Researcher: The target is a NUDIX domain-containing protein from Treponema, possibly one domain of a longer chain. Its sequence: MRKYKGAGIALFQKQDNDYTILLGKRTIKPNKGKWSIPGGGFEKTDNSLFETAIRELREETGINLSNSVNEKKAIICSFHYPCFEWKTFMFEVASDFHVPERFCYEFSEIKFISLKDIHQYKLAFGVRKEIKKFLIQLYVE
The binder is a nanobody, and this is the starting template: QVQLQESGGGLVQAGGSLRLSCAASGNILDDNIMGWYRQAPGKEREFVAAIDSEGDTIYADSVKGRFTISRDNAKNTVYLQMNSLKPEDTAVYYCASLMTGYWGQGTQVTVSS

Backbone model:
Amino acid sequence: MRKYKGAGIALFQKQDNDYTILLGKRTIKPNKGKWSIPGGGFEKTDNSLFETAIRELREETGINLSNSVNEKKAIICSFHYPCFEWKTFMFEVASDFHVPERFCYEFSEIKFISLKDIHQYKLAFGVRKEIKKFLIQLYVE
Amino acid sequence: QVQLQESGGGLVQAGGSLRLSCAASGNILDDNIMGWYRQAPGKEREFVAAIDSEGDTIYADSVKGRFTISRDNAKNTVYLQMNSLKPEDTAVYYCASLMTGYWGQGTQVTVSS
Repeated sequence: MRKYKGAGIALFQKQDNDYTILLGKRTIKPNKGKWSIPGGGFEKTDNSLFETAIRELREETGINLSNSVNEKKAIICSFHYPCFEWKTFMFEVASDFHVPERFCYEFSEIKFISLKDIHQYKLAFGVRKEIKKFLIQLYVE
Repeated sequence: QVQLQESGGGLVQAGGSLRLSCAASGNILDDNIMGWYRQAPGKEREFVAAIDSEGDTIYADSVKGRFTISRDNAKNTVYLQMNSLKPEDTAVYYCASLMTGYWGQGTQVTVSS
């Protein structure tokens, strides 16, 4: 049986000494009604999981990062289970970064959510691990 | 304003042990991630260990099996137990509150060969 492979991008932004993370409230399964990072499954046209992550971010949010980020500088959060492989590539964006206005069937709402408020949201599996890993690496010089 | 104060550093021979403490003012441990970082002269600051409010821990590969991070919520204190110390563990050790960005002033640990 073929193993599922997928990838996503977590964007963090610093606002007034607080970090925020870009999440979307899902309208479809899995995780309907929960907040997740943008992402999706590997397709034959993708040459890597990073290309999957960039493509899915663009498709789901309208954000085009292909010339704005360096994969080698990403903080990577990996998830491995039987028949399942996933990588989340994590980046910080400038404080004036804006999400394009878009219509996306997979999310009813997409916004930057303050990490101080994150406990108020129903999070998809893996989001807490992603936040933890980002914060740990943030303070490495 | 939250303050973090490290203690317990010092000079120790290779193979020895030290226990560092990080006392926090205020109730900073709730819904927070507390961490230890270290920096040797002329080197970049590196991650050592972290513990979240639920007690889950993460360690740098270089210290796994030798160092243990723990917390005592009643005393508002985080600890780093350092065993089997090596000369490369020599550094200033900093306590940090990761969700808020507050840092202690650091405590020197020197491991002689």
Where does it sit?

Modeller: Mostly on target helices, around L115, K132, L135, I136 and Y139, and on the loop residue E141. In the binder's CDRs, I33 rests on the target's K132, D52 forms a salt bridge with that lysine, and A50 and I58 lie against I136. L98 covers L135, I136 and Y139, while M99 reaches L115 and L135. The binder's framework helps too: R45 forms a salt bridge with E141, and Y37, F47 and W103 cover I136 and Y139. Everything here, structures and outcomes alike, is computed; no binding has been measured.

Researcher: Start with D52->N. Could this swap cost the binder some of its grip on the target?

Modeller: Yes, the predicted grip loosens greatly, so the template is unchanged. D52 in CDR2 pairs its negative charge with the target's K132. Asparagine is similar in size but neutral, so it cannot form that salt bridge, which probably explains much of the drop. The model finds no placement of this mutant it can trust, so there are no new contacts to read.

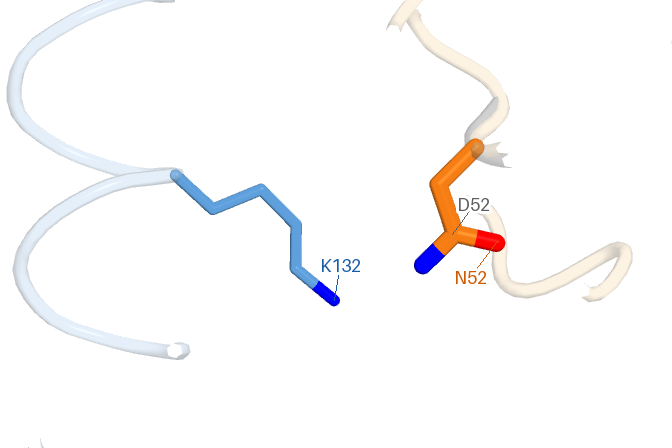
D52->N laid onto the earlier pose, with the old side chain in gray, the new one in orange and the target's K132 in blue. Only one of the repeated predictions is pictured each time, with dashes for its possible hydrogen bonds; a bond that most other predictions lack is treated as absent in the text.

Researcher: Next, I33->E + L98->W, in CDR1 and CDR3. Affinity-enhancing, affinity-reducing or affinity-neutral?

Modeller: Affinity-reducing by prediction, and by a wide margin; the template stays. I33 touches the target's K132. L98 covers L135, I136 and Y139, and its backbone hydrogen-bonds to Y139. The mutant has no reliable pose, so the fate of those contacts is unknown. Tryptophan is much bulkier than leucine and may not fit, but the two swaps come together and neither can be blamed alone.

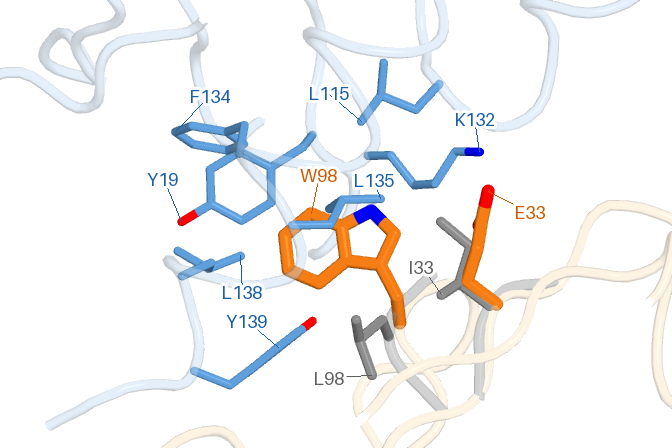
I33->E + L98->W laid onto the earlier pose, with the target's Y19, L115, K132, F134, L135, L138 and Y139.

Researcher: Consider D52->S + S97->D. Does the pair raise, lower or preserve binding?

Modeller: It is predicted to lower it, again by a lot, and the template holds. Serine at 52 is small and uncharged, so the salt bridge to the target's K132 is no longer possible. S97, in CDR3, has only a slight contact with the target's Y139 to begin with. The likeliest reason is the lost charge at 52, though S97->D may contribute, and no dependable pose exists to settle it.

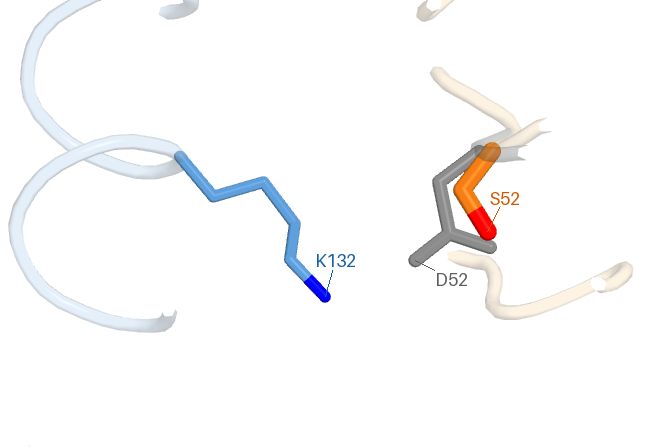
D52->S laid onto the earlier pose, with the target's K132.

Researcher: Now D31->H in CDR1. Does the binder lose some of its grip?

Modeller: No, the predicted grip tightens, and H31 joins the template. D31 has no steady contact with the target. H31 lies against the target's H119, so a residue that was idle now adds to the interface, which plausibly accounts for the gain.

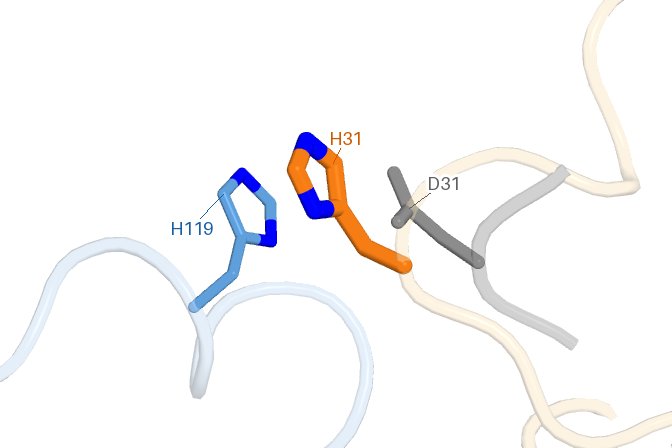
D31->H beside the target's H119.

Researcher: On that template, L98->A + T100->D, both in CDR3. How would you categorise it?

Modeller: Affinity-reducing, with a large predicted loss; the template keeps L98 and T100. A98 retains the backbone hydrogen bond to the target's Y139 and some contact with that residue, but no longer reaches L135 or I136. D100 replaces threonine's contact with the target's K116 by a salt bridge, and M99 also gains contact with K116. Alanine's small size probably leaves greasy surface uncovered, and the new salt bridge doesn't make up for it. Still, the swaps aren't tested separately.

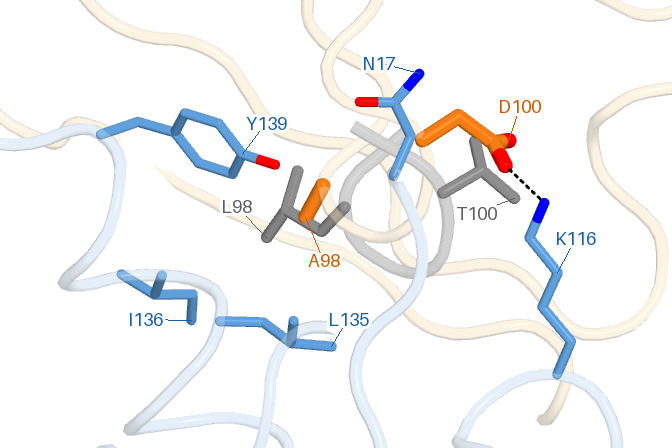
L98->A + T100->D, with the target's N17, K116, L135, I136 and Y139.

Researcher: Take I58->R + T100->F. Does it raise, lower or preserve binding?

Modeller: It lowers it strongly, according to the predictions, so the template is as before. I58 in CDR2 touches the target's K132 and I136, and T100 touches K116. Arginine would bring positive charge close to K132, and repulsion is a reasonable suspicion. The model can't place this mutant with confidence, and T100->F could share the blame.

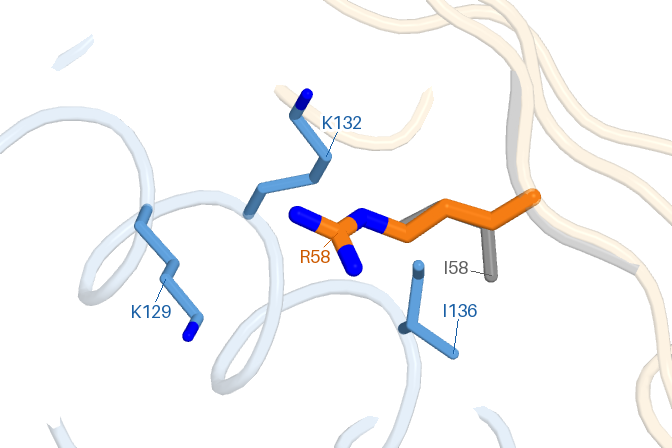
I58->R laid onto the earlier pose, with the target's K129, K132 and I136.

Researcher: M99->F in CDR3: could it cost the binder some grip?

Modeller: No, the grip is predicted to tighten, and F99 enters the template alongside H31. M99 touches the target's L115, I131 and L135. F99 keeps L115 and L135, gives up I131, and adds K116 plus a backbone-to-backbone hydrogen bond with Y19. Nearby, the backbone of D30 now hydrogen-bonds to K116, and Y102 contacts and hydrogen-bonds to N17. The aromatic ring suits this largely greasy patch, and the extra contacts around it probably help.

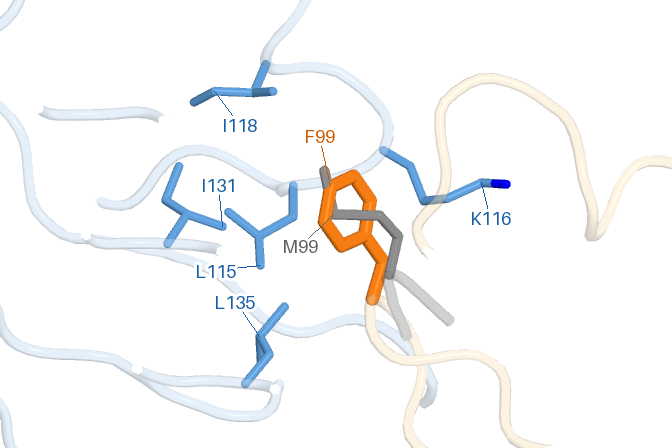
M99->F, with the target's L115, K116, I118, I131 and L135.

Researcher: Back to CDR1 with H31->Y. Enhancing, reducing or neutral?

Modeller: Affinity-reducing in the predictions, and heavily so; H31 stays. In the template it rests on the target's H119. Tyrosine is also aromatic but larger, and may be too big here. That is only a guess, since the model offers no trustworthy pose for the mutant.

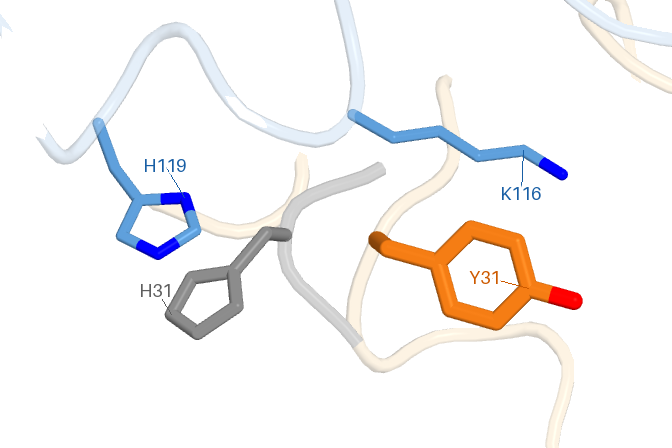
H31->Y, with the target's K116 and H119.

Researcher: Consider T100->R. Does it raise, lower or preserve binding?

Modeller: It is predicted to lower it, clearly though not drastically, and T100 remains. T100 touches the target's N17 and K116. R100 forms a salt bridge with D18 instead, but those two contacts go, as does the hydrogen bond from D30's backbone to K116. Arginine and K116 are both positive, so repulsion may offset what the new salt bridge brings.

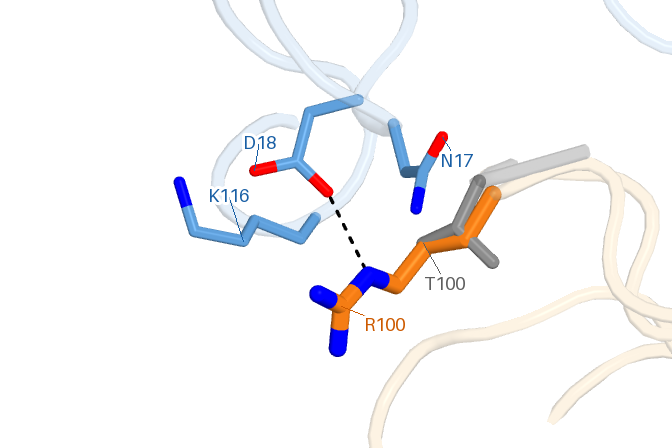
T100->R, with the target's N17, D18 and K116.

Researcher: F99->E puts a charge where the ring was. Does the grip suffer?

Modeller: No, the predicted grip stays about as before, and the template keeps F99. E99 still touches the target's L115 and L135 but loses K116 and the backbone hydrogen bond with Y19. Three hydrogen bonds elsewhere also vanish: D30 to K116, G101 to Y139 and Y102 to N17. On contacts alone this mutant should look worse, and they don't explain why it doesn't.

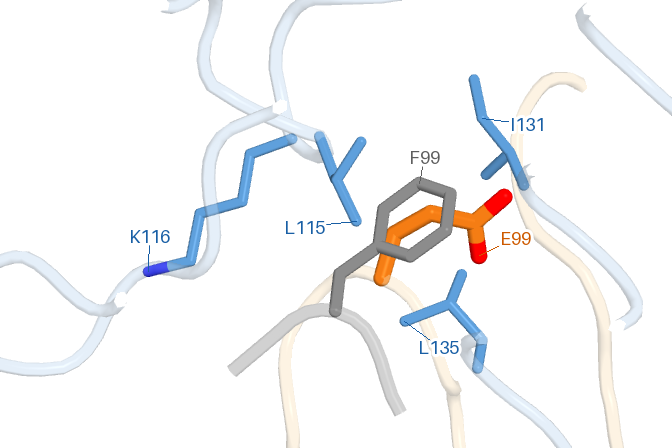
F99->E, with the target's L115, K116, I131 and L135.

Researcher: Y102->L, also in CDR3. Which category?

Modeller: Affinity-neutral, as predicted, so Y102 stays in the template. Y102 touches the target's N17 and hydrogen-bonds to it. Leucine has no side-chain group for such a bond and makes no steady contact at all, and D30's backbone bond to K116 disappears too. The small effect suggests that the contact with N17 adds little.

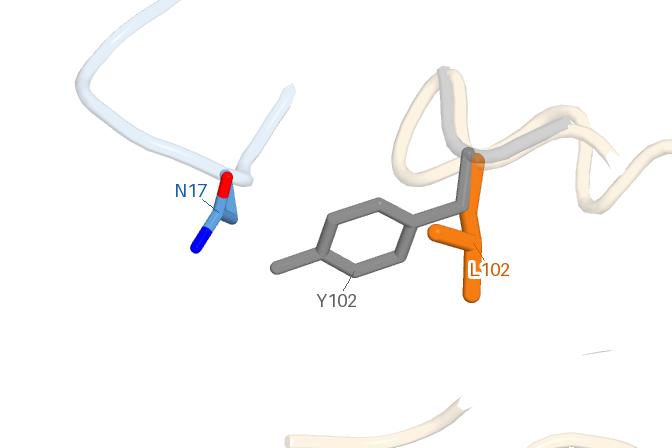
Y102->L, with the target's N17.

Researcher: Next, N27->M + I58->D, in CDR1 and CDR2. Does binding go up, go down or hold?

Modeller: It holds, by prediction, and the template is unchanged. N27's backbone hydrogen bond to the target's K116 is lost, and M27 finds no steady contact. D58 keeps I58's contact with I136 and adds a salt bridge with K132, to which D56's backbone now hydrogen-bonds. F99 gains I118 but loses K116 and its bond with Y19, and D30's bond to K116 goes as well. Negative charge suits K132, so gains and losses may roughly cancel, though the pair doesn't show what each swap does.

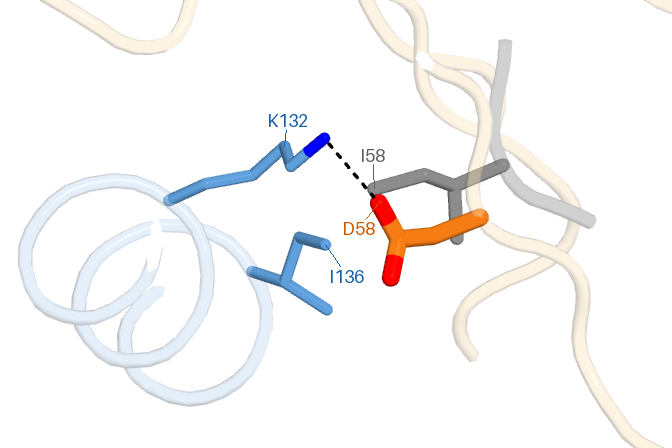
I58->D, with the target's K132 and I136.

Researcher: D30->Y in CDR1: could that loosen the grip?

Modeller: Yes, the predicted grip loosens plainly, and D30 stays. Its backbone hydrogen bond to the target's K116 is lost, and Y30 makes no steady contact. Yet other mutants lose that same bond at no predicted cost, so its loss alone isn't a sufficient reason. The contacts leave this one partly unexplained.

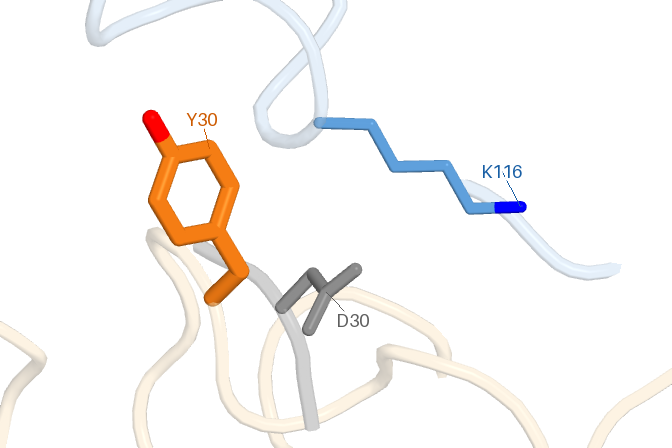
D30->Y, with the target's K116.

Researcher: Then H31->T + D52->E, which keeps the negative charge at 52. How does it rate?

Modeller: Affinity-reducing, with a large predicted drop; the template keeps H31 and D52. E52 still touches the target's K132 and keeps the salt bridge. T31 has only a trace of contact with K116 and H119, and D30's bond to K116 is gone. Threonine is smaller than histidine, so the lost cover on H119 is one likely factor, but glutamate's extra length can't be cleared.

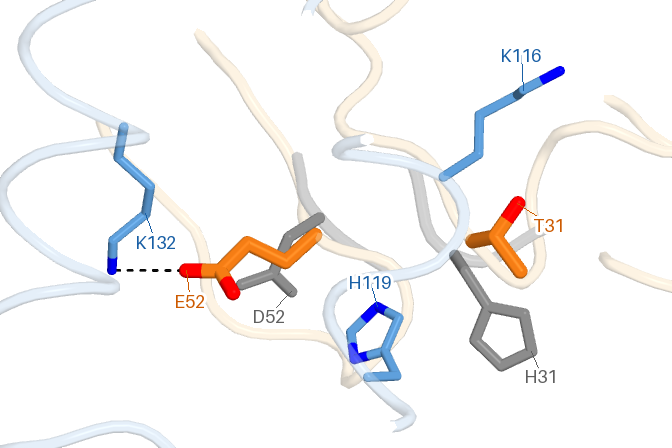
H31->T + D52->E, with the target's K116, H119 and K132.

Researcher: Consider I33->L + L98->R. Does it raise, lower or preserve binding?

Modeller: It lowers it severely in the predictions, and the template stands. I33 touches the target's K132, while L98 covers L135, I136 and Y139. I33->L is a mild change, greasy for greasy. L98->R puts a charge on a greasy patch, which makes it the likelier culprit, though the pair can't prove it and the mutant has no credible pose.

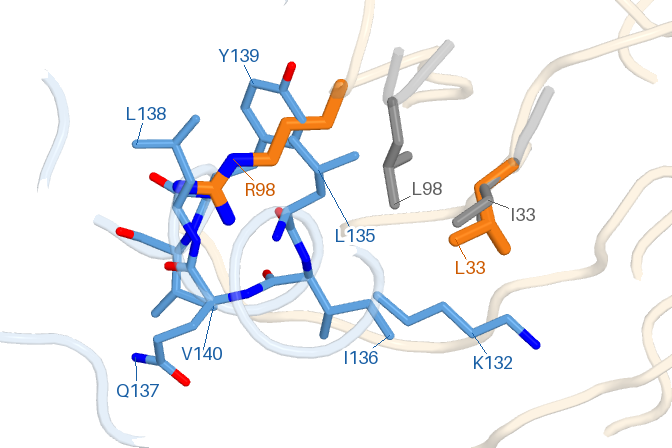
I33->L + L98->R laid onto the earlier pose, with the target's K132, L135, I136, Q137, L138, Y139 and V140.

Researcher: And I33->L + T100->Q? Could it cost the binder some grip?

Modeller: No, the grip is predicted to tighten, and both swaps join the template. L33 keeps the contact with the target's K132. Q100 still touches N17 and gives up K116, while its backbone hydrogen-bonds to K14. D30's bond to K116 is lost. The new bond to K14 may help, but the gain belongs to the pair and can't be divided.

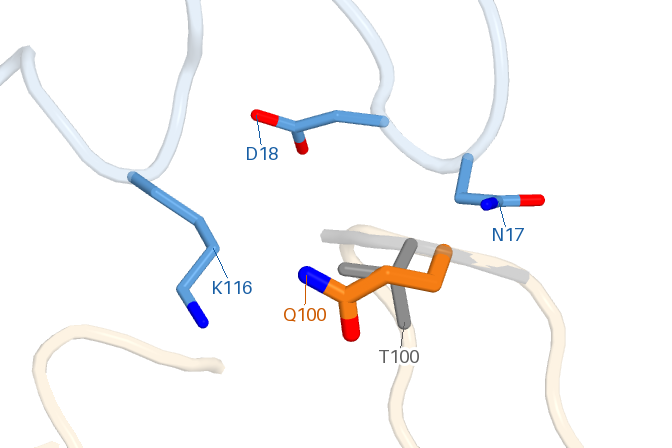
T100->Q, with the target's N17, D18 and K116.

Researcher: So which design comes out best overall?

Modeller: This template, carrying D31->H, I33->L, M99->F and T100->Q. It is predicted to bind far better than the starting design, with a confident modelled interface. Its sequence: QVQLQESGGGLVQAGGSLRLSCAASGNILDHNLMGWYRQAPGKEREFVAAIDSEGDTIYADSVKGRFTISRDNAKNTVYLQMNSLKPEDTAVYYCASLFQGYWGQGTQVTVSS

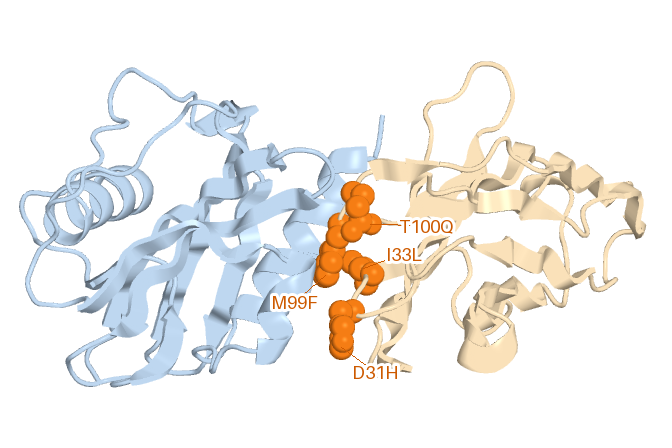
The whole final complex, with the target in pale blue, the binder in pale orange and the side chains that differ from the start as orange spheres.

Researcher: What does this target want from a binder, then?

Modeller: The predictions favor a negative charge at 52 facing the target's K132. Both neutral replacements come out far worse, and aspartate is the safer choice, since glutamate fails in the one pair that includes it.

At 98 they favor leucine over the target's L135, I136 and Y139. Tryptophan, alanine and arginine all appear in mutants that fall far behind, though always with a second swap.

At 31, histidine against H119 does best. Tyrosine is much worse, and threonine is too, in a pair. At 33, a greasy side chain suits the contact with K132: leucine features in a better pair and a far worse one, and glutamate only in a poor one.

Position 99 is more forgiving. Phenylalanine improves on methionine, yet glutamate does about as well as phenylalanine. At 100, glutamine is favored, in its pair with L33, while arginine is worse on its own. At 58, isoleucine works and aspartate is tolerated in a pair, but arginine near K132 looks risky. Y102 seems replaceable, whereas D30 is better not turned into tyrosine.

The framework contacts, such as R45 with E141, persist in the best design but are never varied, so leaving them alone is caution, not a tested lesson.